# Substitutions in a helical minibinder against an actinomycete DNA repair methyltransferase

The target was a methylated-DNA--protein-cysteine methyltransferase from Actinomycetes, a type of enzyme that repairs alkylated DNA by transferring the alkyl group to one of its own cysteines.

Target sequence: MGVSTTHETSDVSRRYRSVPTPVDDVLLLAEGEWLIGLYFANHRIPESEWGSLAGDDDPVLSPAVAQLDEYFAGLRQDFDLPLLPRGGALAESIWRLLLDIPYGTTTSYGAIATQLGDRSLAQQVGQAVGRNPIAIIIPCHRVIGADGSLTGFGGGLERKRILLGLEEPSAEDAGRLF

Starting sequence of the 66-residue binder: SRARLEAAFRRQLEKLRRMVEAARGASEDERRLLRKLIDFQARQHERRADDPEIRAEFARVREALR

Computed backbone of the complex, before any changes:
Amino acid sequence: MGVSTTHETSDVSRRYRSVPTPVDDVLLLAEGEWLIGLYFANHRIPESEWGSLAGDDDPVLSPAVAQLDEYFAGLRQDFDLPLLPRGGALAESIWRLLLDIPYGTTTSYGAIATQLGDRSLAQQVGQAVGRNPIAIIIPCHRVIGADGSLTGFGGGLERKRILLGLEEPSAEDAGRLF
Amino acid sequence: SRARLEAAFRRQLEKLRRMVEAARGASEDERRLLRKLIDFQARQHERRADDPEIRAEFARVREALR
């Protein structure tokens, strides 16, 4: 679902915020009316690509910061933000499937590949998960190995464990046993 | 009601206490992040609680990993 300008006359401006979180600072990027990036502190995004520092009233980044705070507080399970993750057609298809993984649940790389219609794509699914441009909000941390291994997450194993642990259901939330 | 709010806060306290115990067995890198998460969530709940005893319990949780 990427939209790109084909000719200059573009008046799309890129902005950023660097915000503290329980998993260290994250870099948020917006362009035009879209959120295009969320990167952990171990990112290698050159500052020349960040754009200008956004003010506290940015129509994209200010809601993103607020919702991210609510998420880490355990008060939000779903994000309501305008997303435009950019990549190749296959990667974008994979990221759309990730958005359907419910909070507090996980799936496997093979399961995602099967949803694409070709289980042999599991390695490509892993690559797209690792290249997710909008971490957390596109919930790539919810994809794990079929054996339970925590691989393929660009933010590192420790952050993946923190995010999965944060999302674990309480006893009451999981109390559907009867 | 007040009883329901209190029960909700006590559930969050129990979740945070389990995180404290998990942090004691975790690697140094993971413990650092867990401490930040515990502090962040405890402060959020502390600000929302009206009962001073509940606020004090969240404050003690923040101090548990020092």

The site comprised the target's loop at T21–D24, a helix end and loop at D69–L75, and a largely helical stretch from E158 to D173. It offered nonpolar side chains alongside charged ones, most of them acidic.

All structures and changes in binding came from computation, not experiment. Each mutant was compared with the reference, the best design up to that point. Below, target residues are identified as such, and all others belong to the binder.

## E30K

E30K was predicted to impair binding. E30 had formed a salt bridge with target R161, whereas lysine placed a like charge beside it. The pose shifted and K30 reached target E158 and F178, apparently without making up for the lost pairing.

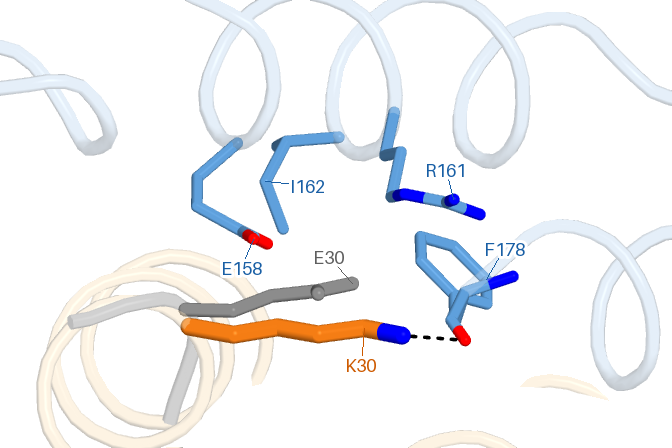
E30K, with the old side chain gray, the new one orange, and target E158, R161, I162 and F178 blue. In every panel, a dashed line is a polar contact in that particular model; the text follows the consensus of the predictions, so the two can differ.

## F40K

A large impairment was predicted for F40K. The phenylalanine had rested against target P22, D69, F72 and A73, bridging two segments of the site. The mutant could not be placed reliably, suggesting that a flexible, charged chain was a poor replacement for the ring.

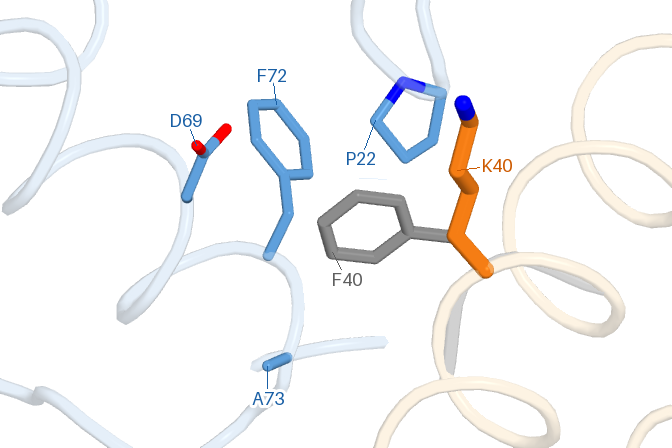
F40K overlaid on the earlier pose, with target P22, D69, F72 and A73.

## D29Y/E30K/Q41V

Together, D29Y/E30K/Q41V were predicted to improve binding, and this mutant became the reference. Tyrosine kept contact with target E158 while removing a like charge beside it. Valine gave up a hydrogen bond to the target's F72 backbone, which Q12 now bonded instead, but stayed against target A73. L5 and F9 gained contact with target L75. Less repulsion and better nonpolar packing may have outweighed the salt bridge lost at position 30, although no substitution could be credited individually.

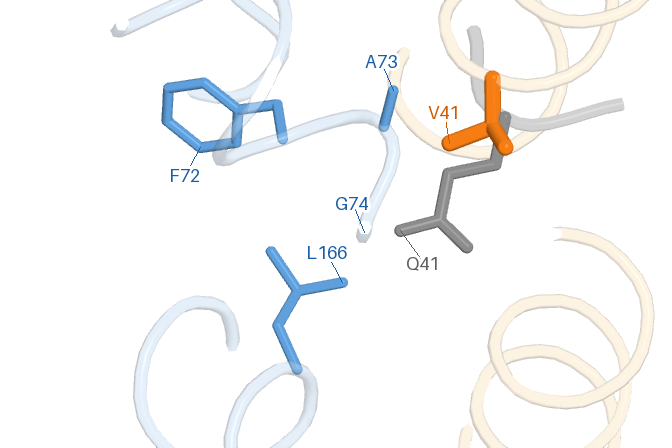
Q41V with target F72, A73, G74 and L166.

## R48Q

R48Q impaired predicted binding. The long arginine side chain in helix 2 had lain against target L75, which glutamine scarcely reached. Lost cover for that leucine was a plausible cause, though helix 1 contacts also rearranged.

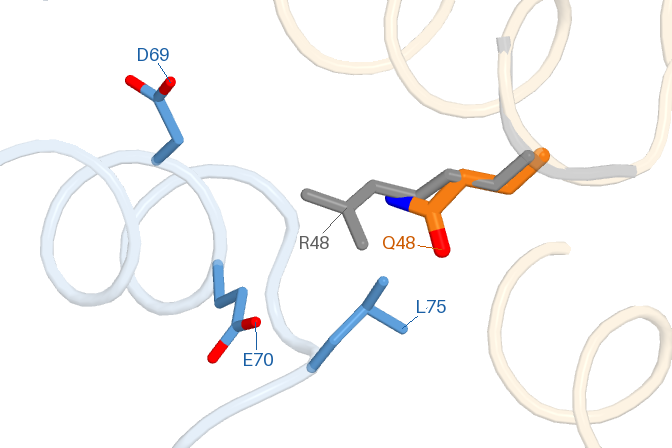
R48Q with target D69, E70 and L75.

## F9Y

F9Y was predicted to impair binding severely. F9, in helix 1, had also contacted target L75, and no dependable pose emerged with tyrosine. The added hydroxyl may have been hard to accommodate in close nonpolar packing.

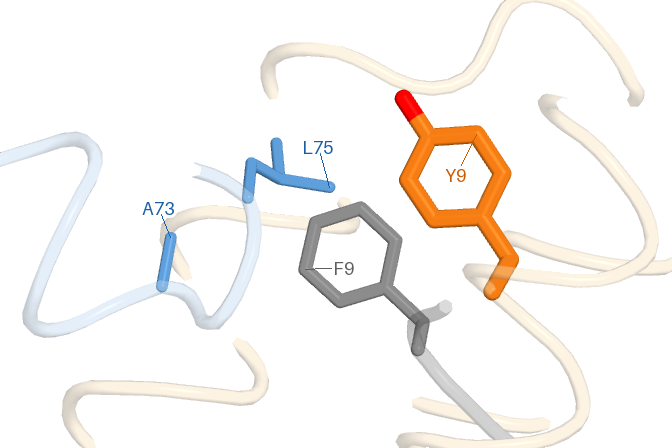
F9Y with target A73 and L75.

## M19V/K36I/Q44K

For M19V/K36I/Q44K, the prediction was greatly impaired binding. M19 had touched target I162 and G165, K36 had paired with target D24, and Q44 had met target A73. The substitutions shortened the first, neutralized the second and charged the third, but with no reliable pose their effects could not be separated.

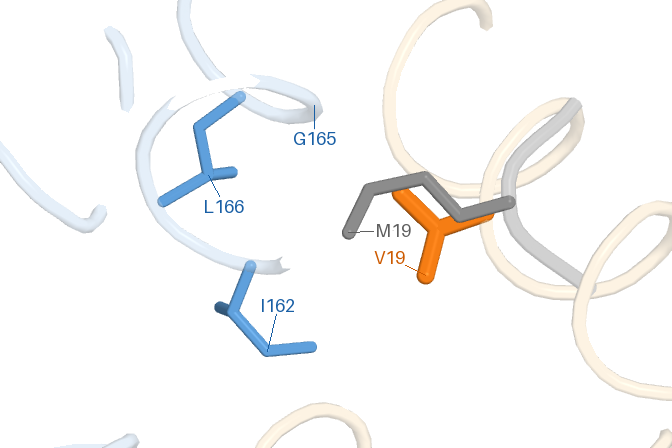
M19V overlaid on the earlier pose, with target I162, G165 and L166.

## L5Y/M19Y/L37V

Binding was predicted to be much impaired by L5Y/M19Y/L37V. Y5 stayed on target L75, and Y19 added hydrogen bonds to the target backbone at G165 and E168. V37, however, only grazed target P22, and Q12, E14 and K15 lost contacts. The new hydrogen bonds evidently did not offset the combined costs.

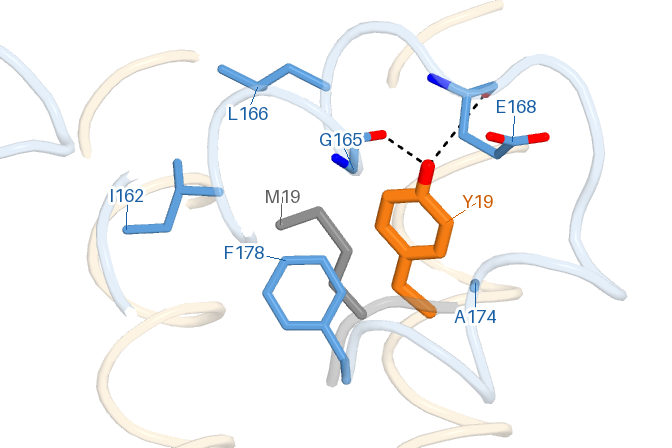
M19Y with target I162, G165, L166, E168, A174 and F178.

## R11Q/Q12R/L37I

R11Q/Q12R/L37I sharply impaired modelled binding and left the pose uncertain. R11 had been marginal in the reference, whereas Q12 had fitted against target F72–G74 and L37 against target P22. A bulky arginine or a β-branched isoleucine might have disturbed that fit, but neither was tested alone.

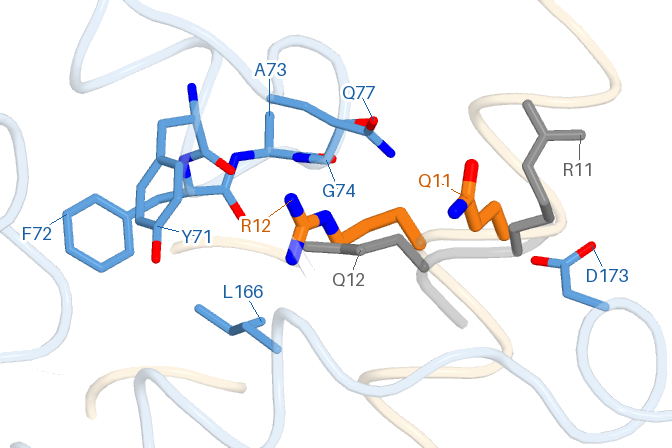
Q12R and R11Q overlaid on the earlier pose, with target Y71–G74, Q77, L166 and D173.

## Q12L

Q12L left predicted binding essentially unchanged and was not retained. Leucine lost the hydrogen bond to the target's F72 backbone but lay against target A73 and L166. Nonpolar contact thus seemed able to stand in for that bond.

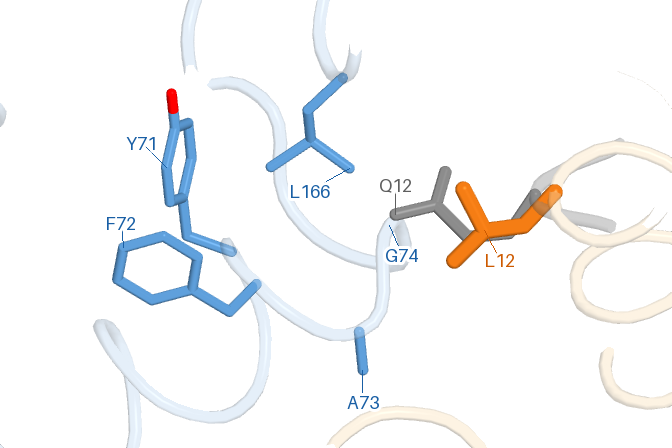
Q12L with target Y71–G74 and L166.

## Q12A/R18D/R48E

Q12A/R18D/R48E was predicted to impair binding greatly. A12 hardly reached target A73, D18 lost the arginine's contacts with target P169 and S170, and E48 left target L75. The salt bridge from K36 to target D24 also disappeared. Beyond these losses, exchanging two arginines for acids probably suited the acidic site poorly.

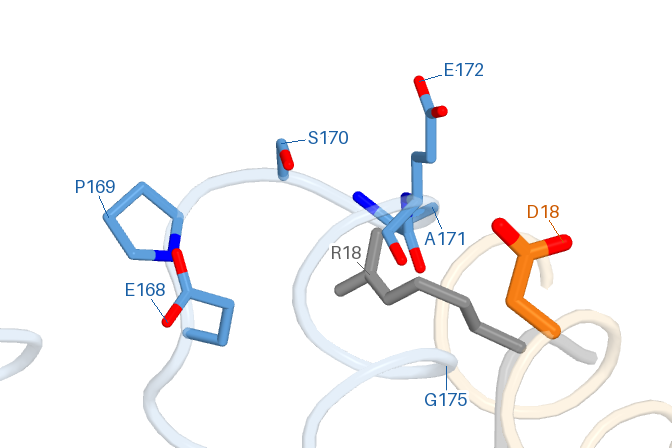
R18D with target E168–E172 and G175.

## R18G/L33R/L37A

A severe impairment was computed for R18G/L33R/L37A, and no trustworthy pose was found. L33 had lain against target E158 and I162, where arginine may have been difficult to bury. The mutant also removed the side chain bonded to the target's P169 backbone and shortened one touching target P22, so the cause remained unresolved.

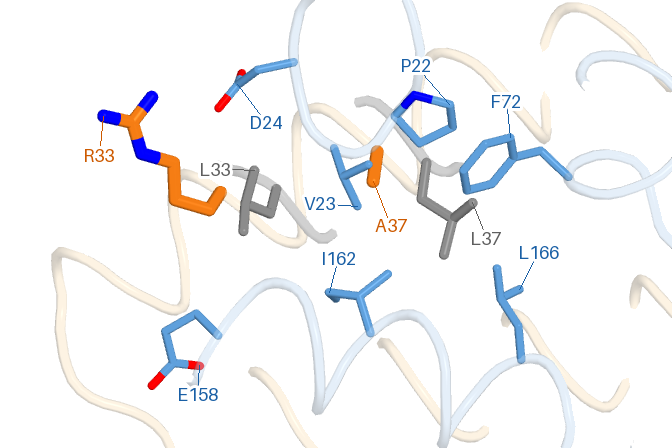
L33R and L37A overlaid on the earlier pose, with target P22–D24, F72, E158, I162 and L166.

## V41A

V41A was predicted to impair binding. Valine had touched target A73, while alanine made no consistent contact. With no other contacts changing, the result suggested that some bulk was useful here, either against the target or within the binder.

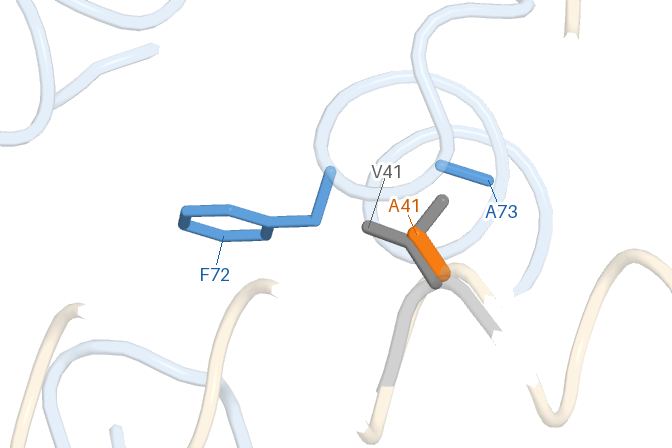
V41A with target F72 and A73.

## F40L

With F40L, predicted binding was heavily impaired. Leucine still met target P22 and F72 but exchanged target D69 for A73, and helix 1 contacts rearranged. Taken with F40K, this implied a need for the ring's size and flat shape as well as its hydrophobicity.

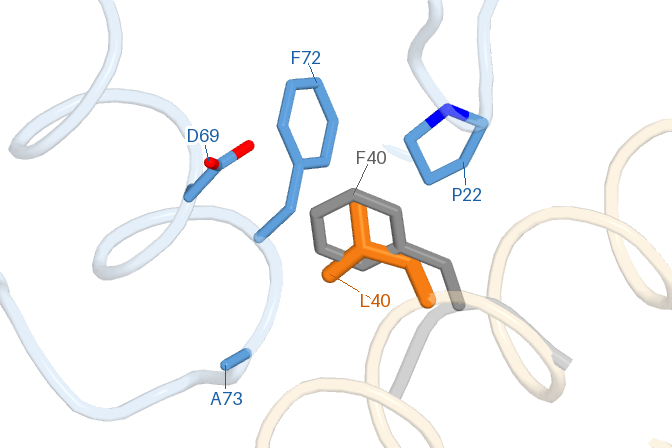
F40L with target P22, D69, F72 and A73.

## Y29L/L34A/K36Y

Y29L/L34A/K36Y was predicted to impair binding drastically, with no reliable placement. Y29 had contacted target E158, and L34 had only brushed target I162. Tyrosine could not reproduce the K36 salt bridge to target D24, a loss shared with the K36I combination but never isolated.

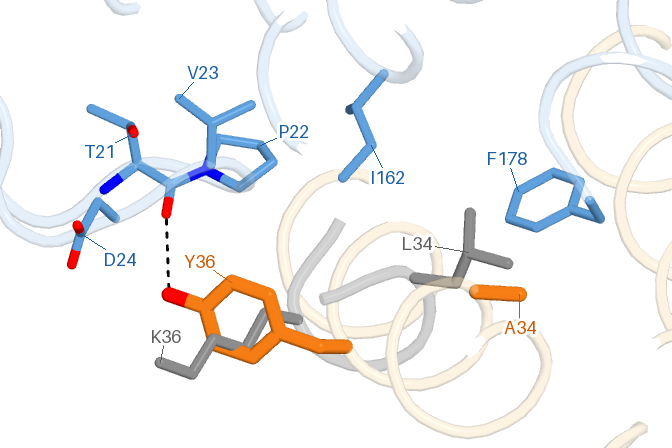
K36Y and L34A with target T21–D24, I162 and F178.

## L37G

Little change in binding was predicted for L37G, and the reference stood. The binder adopted a different pose, however: leucine had sat on target P22, while glycine lay loosely near target W34 and L84. The contacts did not explain the outcome or show that leucine was dispensable in the original pose.

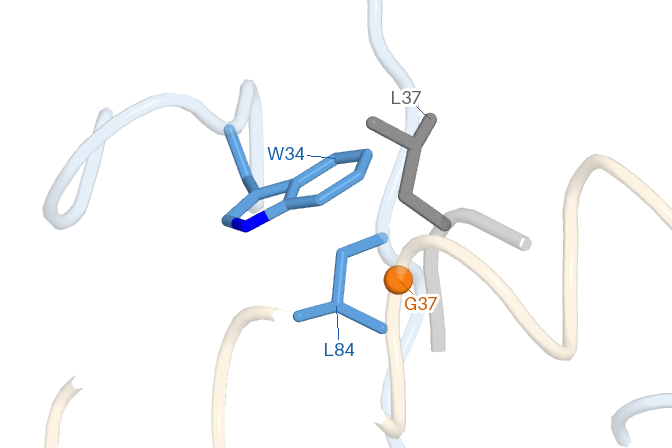
L37G with the old binder overlaid on the new pose, beside target W34 and L84.

## Y29R/L33R/E57F

Y29R/L33R/E57F greatly impaired computed binding and yielded no convincing pose. Y29 and L33 had both met target E158, while E57, in helix 3, had made no lasting contact. The arginines might have been repelled by target R159 or disrupted packing on target I162. Both mutants containing L33R fared badly, though each carried other substitutions.

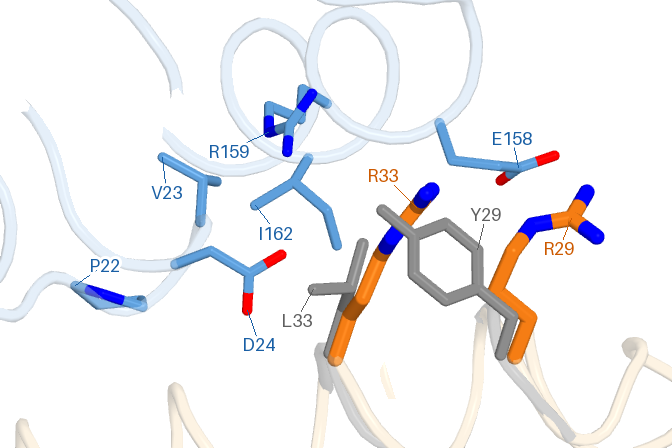
L33R and Y29R overlaid on the earlier pose, with target P22–D24, E158, R159 and I162.

## K30E

The reversion K30E was predicted to improve binding and gave the new reference. Glutamate kept contact with target E158 and restored the salt bridge to target R161, while R18 gained one with target E168. The Q12 hydrogen bond and the contact of V41 with target A73 were lost. In agreement with the single E30K mutant, the earlier triple substitution appeared to have succeeded despite its lysine.

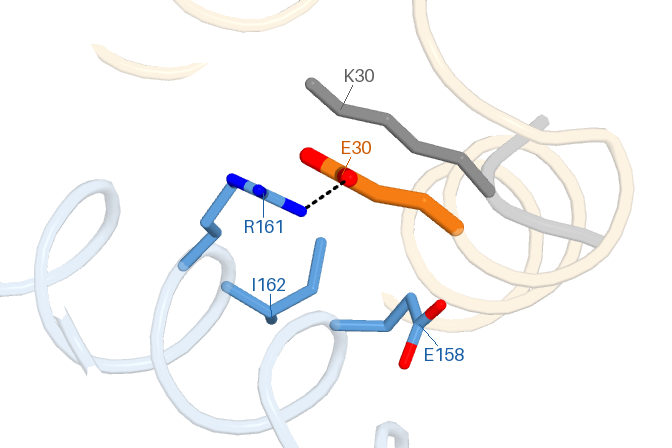
K30E with target E158, R161 and I162.

## K36R

K36R made no appreciable difference to predicted binding and was not carried forward. Arginine stayed on target P22, bonded to the target's T21 backbone and paired with target D25 in place of D24. Either basic residue seemed to suit this acidic loop.

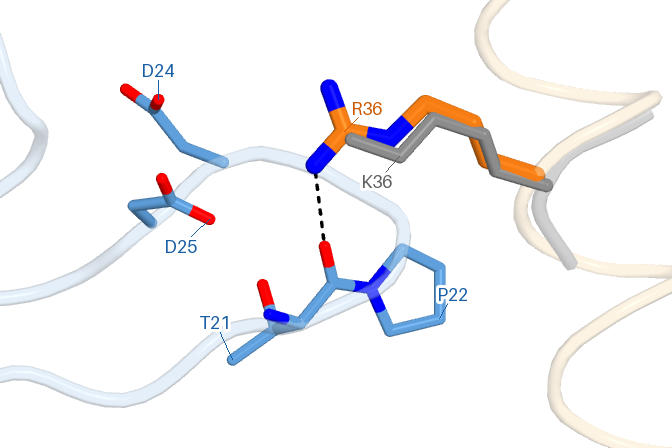
K36R with target T21, P22, D24 and D25.

## The resulting design and the target's preferences

The best design was D29Y/Q41V, which was predicted to bind far better than the starting binder.

Final sequence: SRARLEAAFRRQLEKLRRMVEAARGASEYERRLLRKLIDFVARQHERRADDPEIRAEFARVREALR

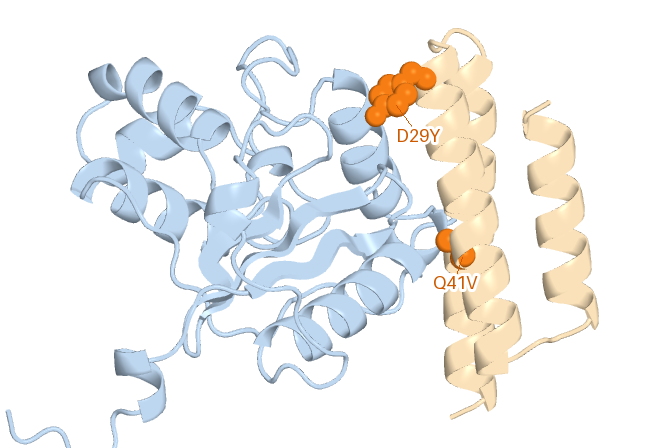
The final complex, with the target pale blue, the binder pale orange, and the substituted Y29 and V41 side chains as orange spheres.

The predictions favored a nonpolar center on helix 2. Phenylalanine at position 40, spanning target P22 and the F72 region, had the clearest support. Valine was preferred to alanine at position 41, although it made no steady target contact in the final model. L33, L37 and helix 1's M19 extended the packing across target P22, V23 and I162, but the evidence for them came mostly from combined substitutions. Around target L75, the models favored phenylalanine at position 9 and arginine at position 48.

At the rim, they favored complementary charges: glutamate at position 30 for target R161, lysine or arginine at position 36 for the acidic loop, and probably arginine at position 18 for target E168. Neutral Y29 avoided a like charge beside target E158 and ultimately hydrogen-bonded to target D24 and R159. Position 12 accepted glutamine or leucine. The predictions argued against lysine facing target R161, a hydroxyl on F9, smaller side chains at positions 40, 41 and 48, and charge at position 40 or, less certainly, position 33.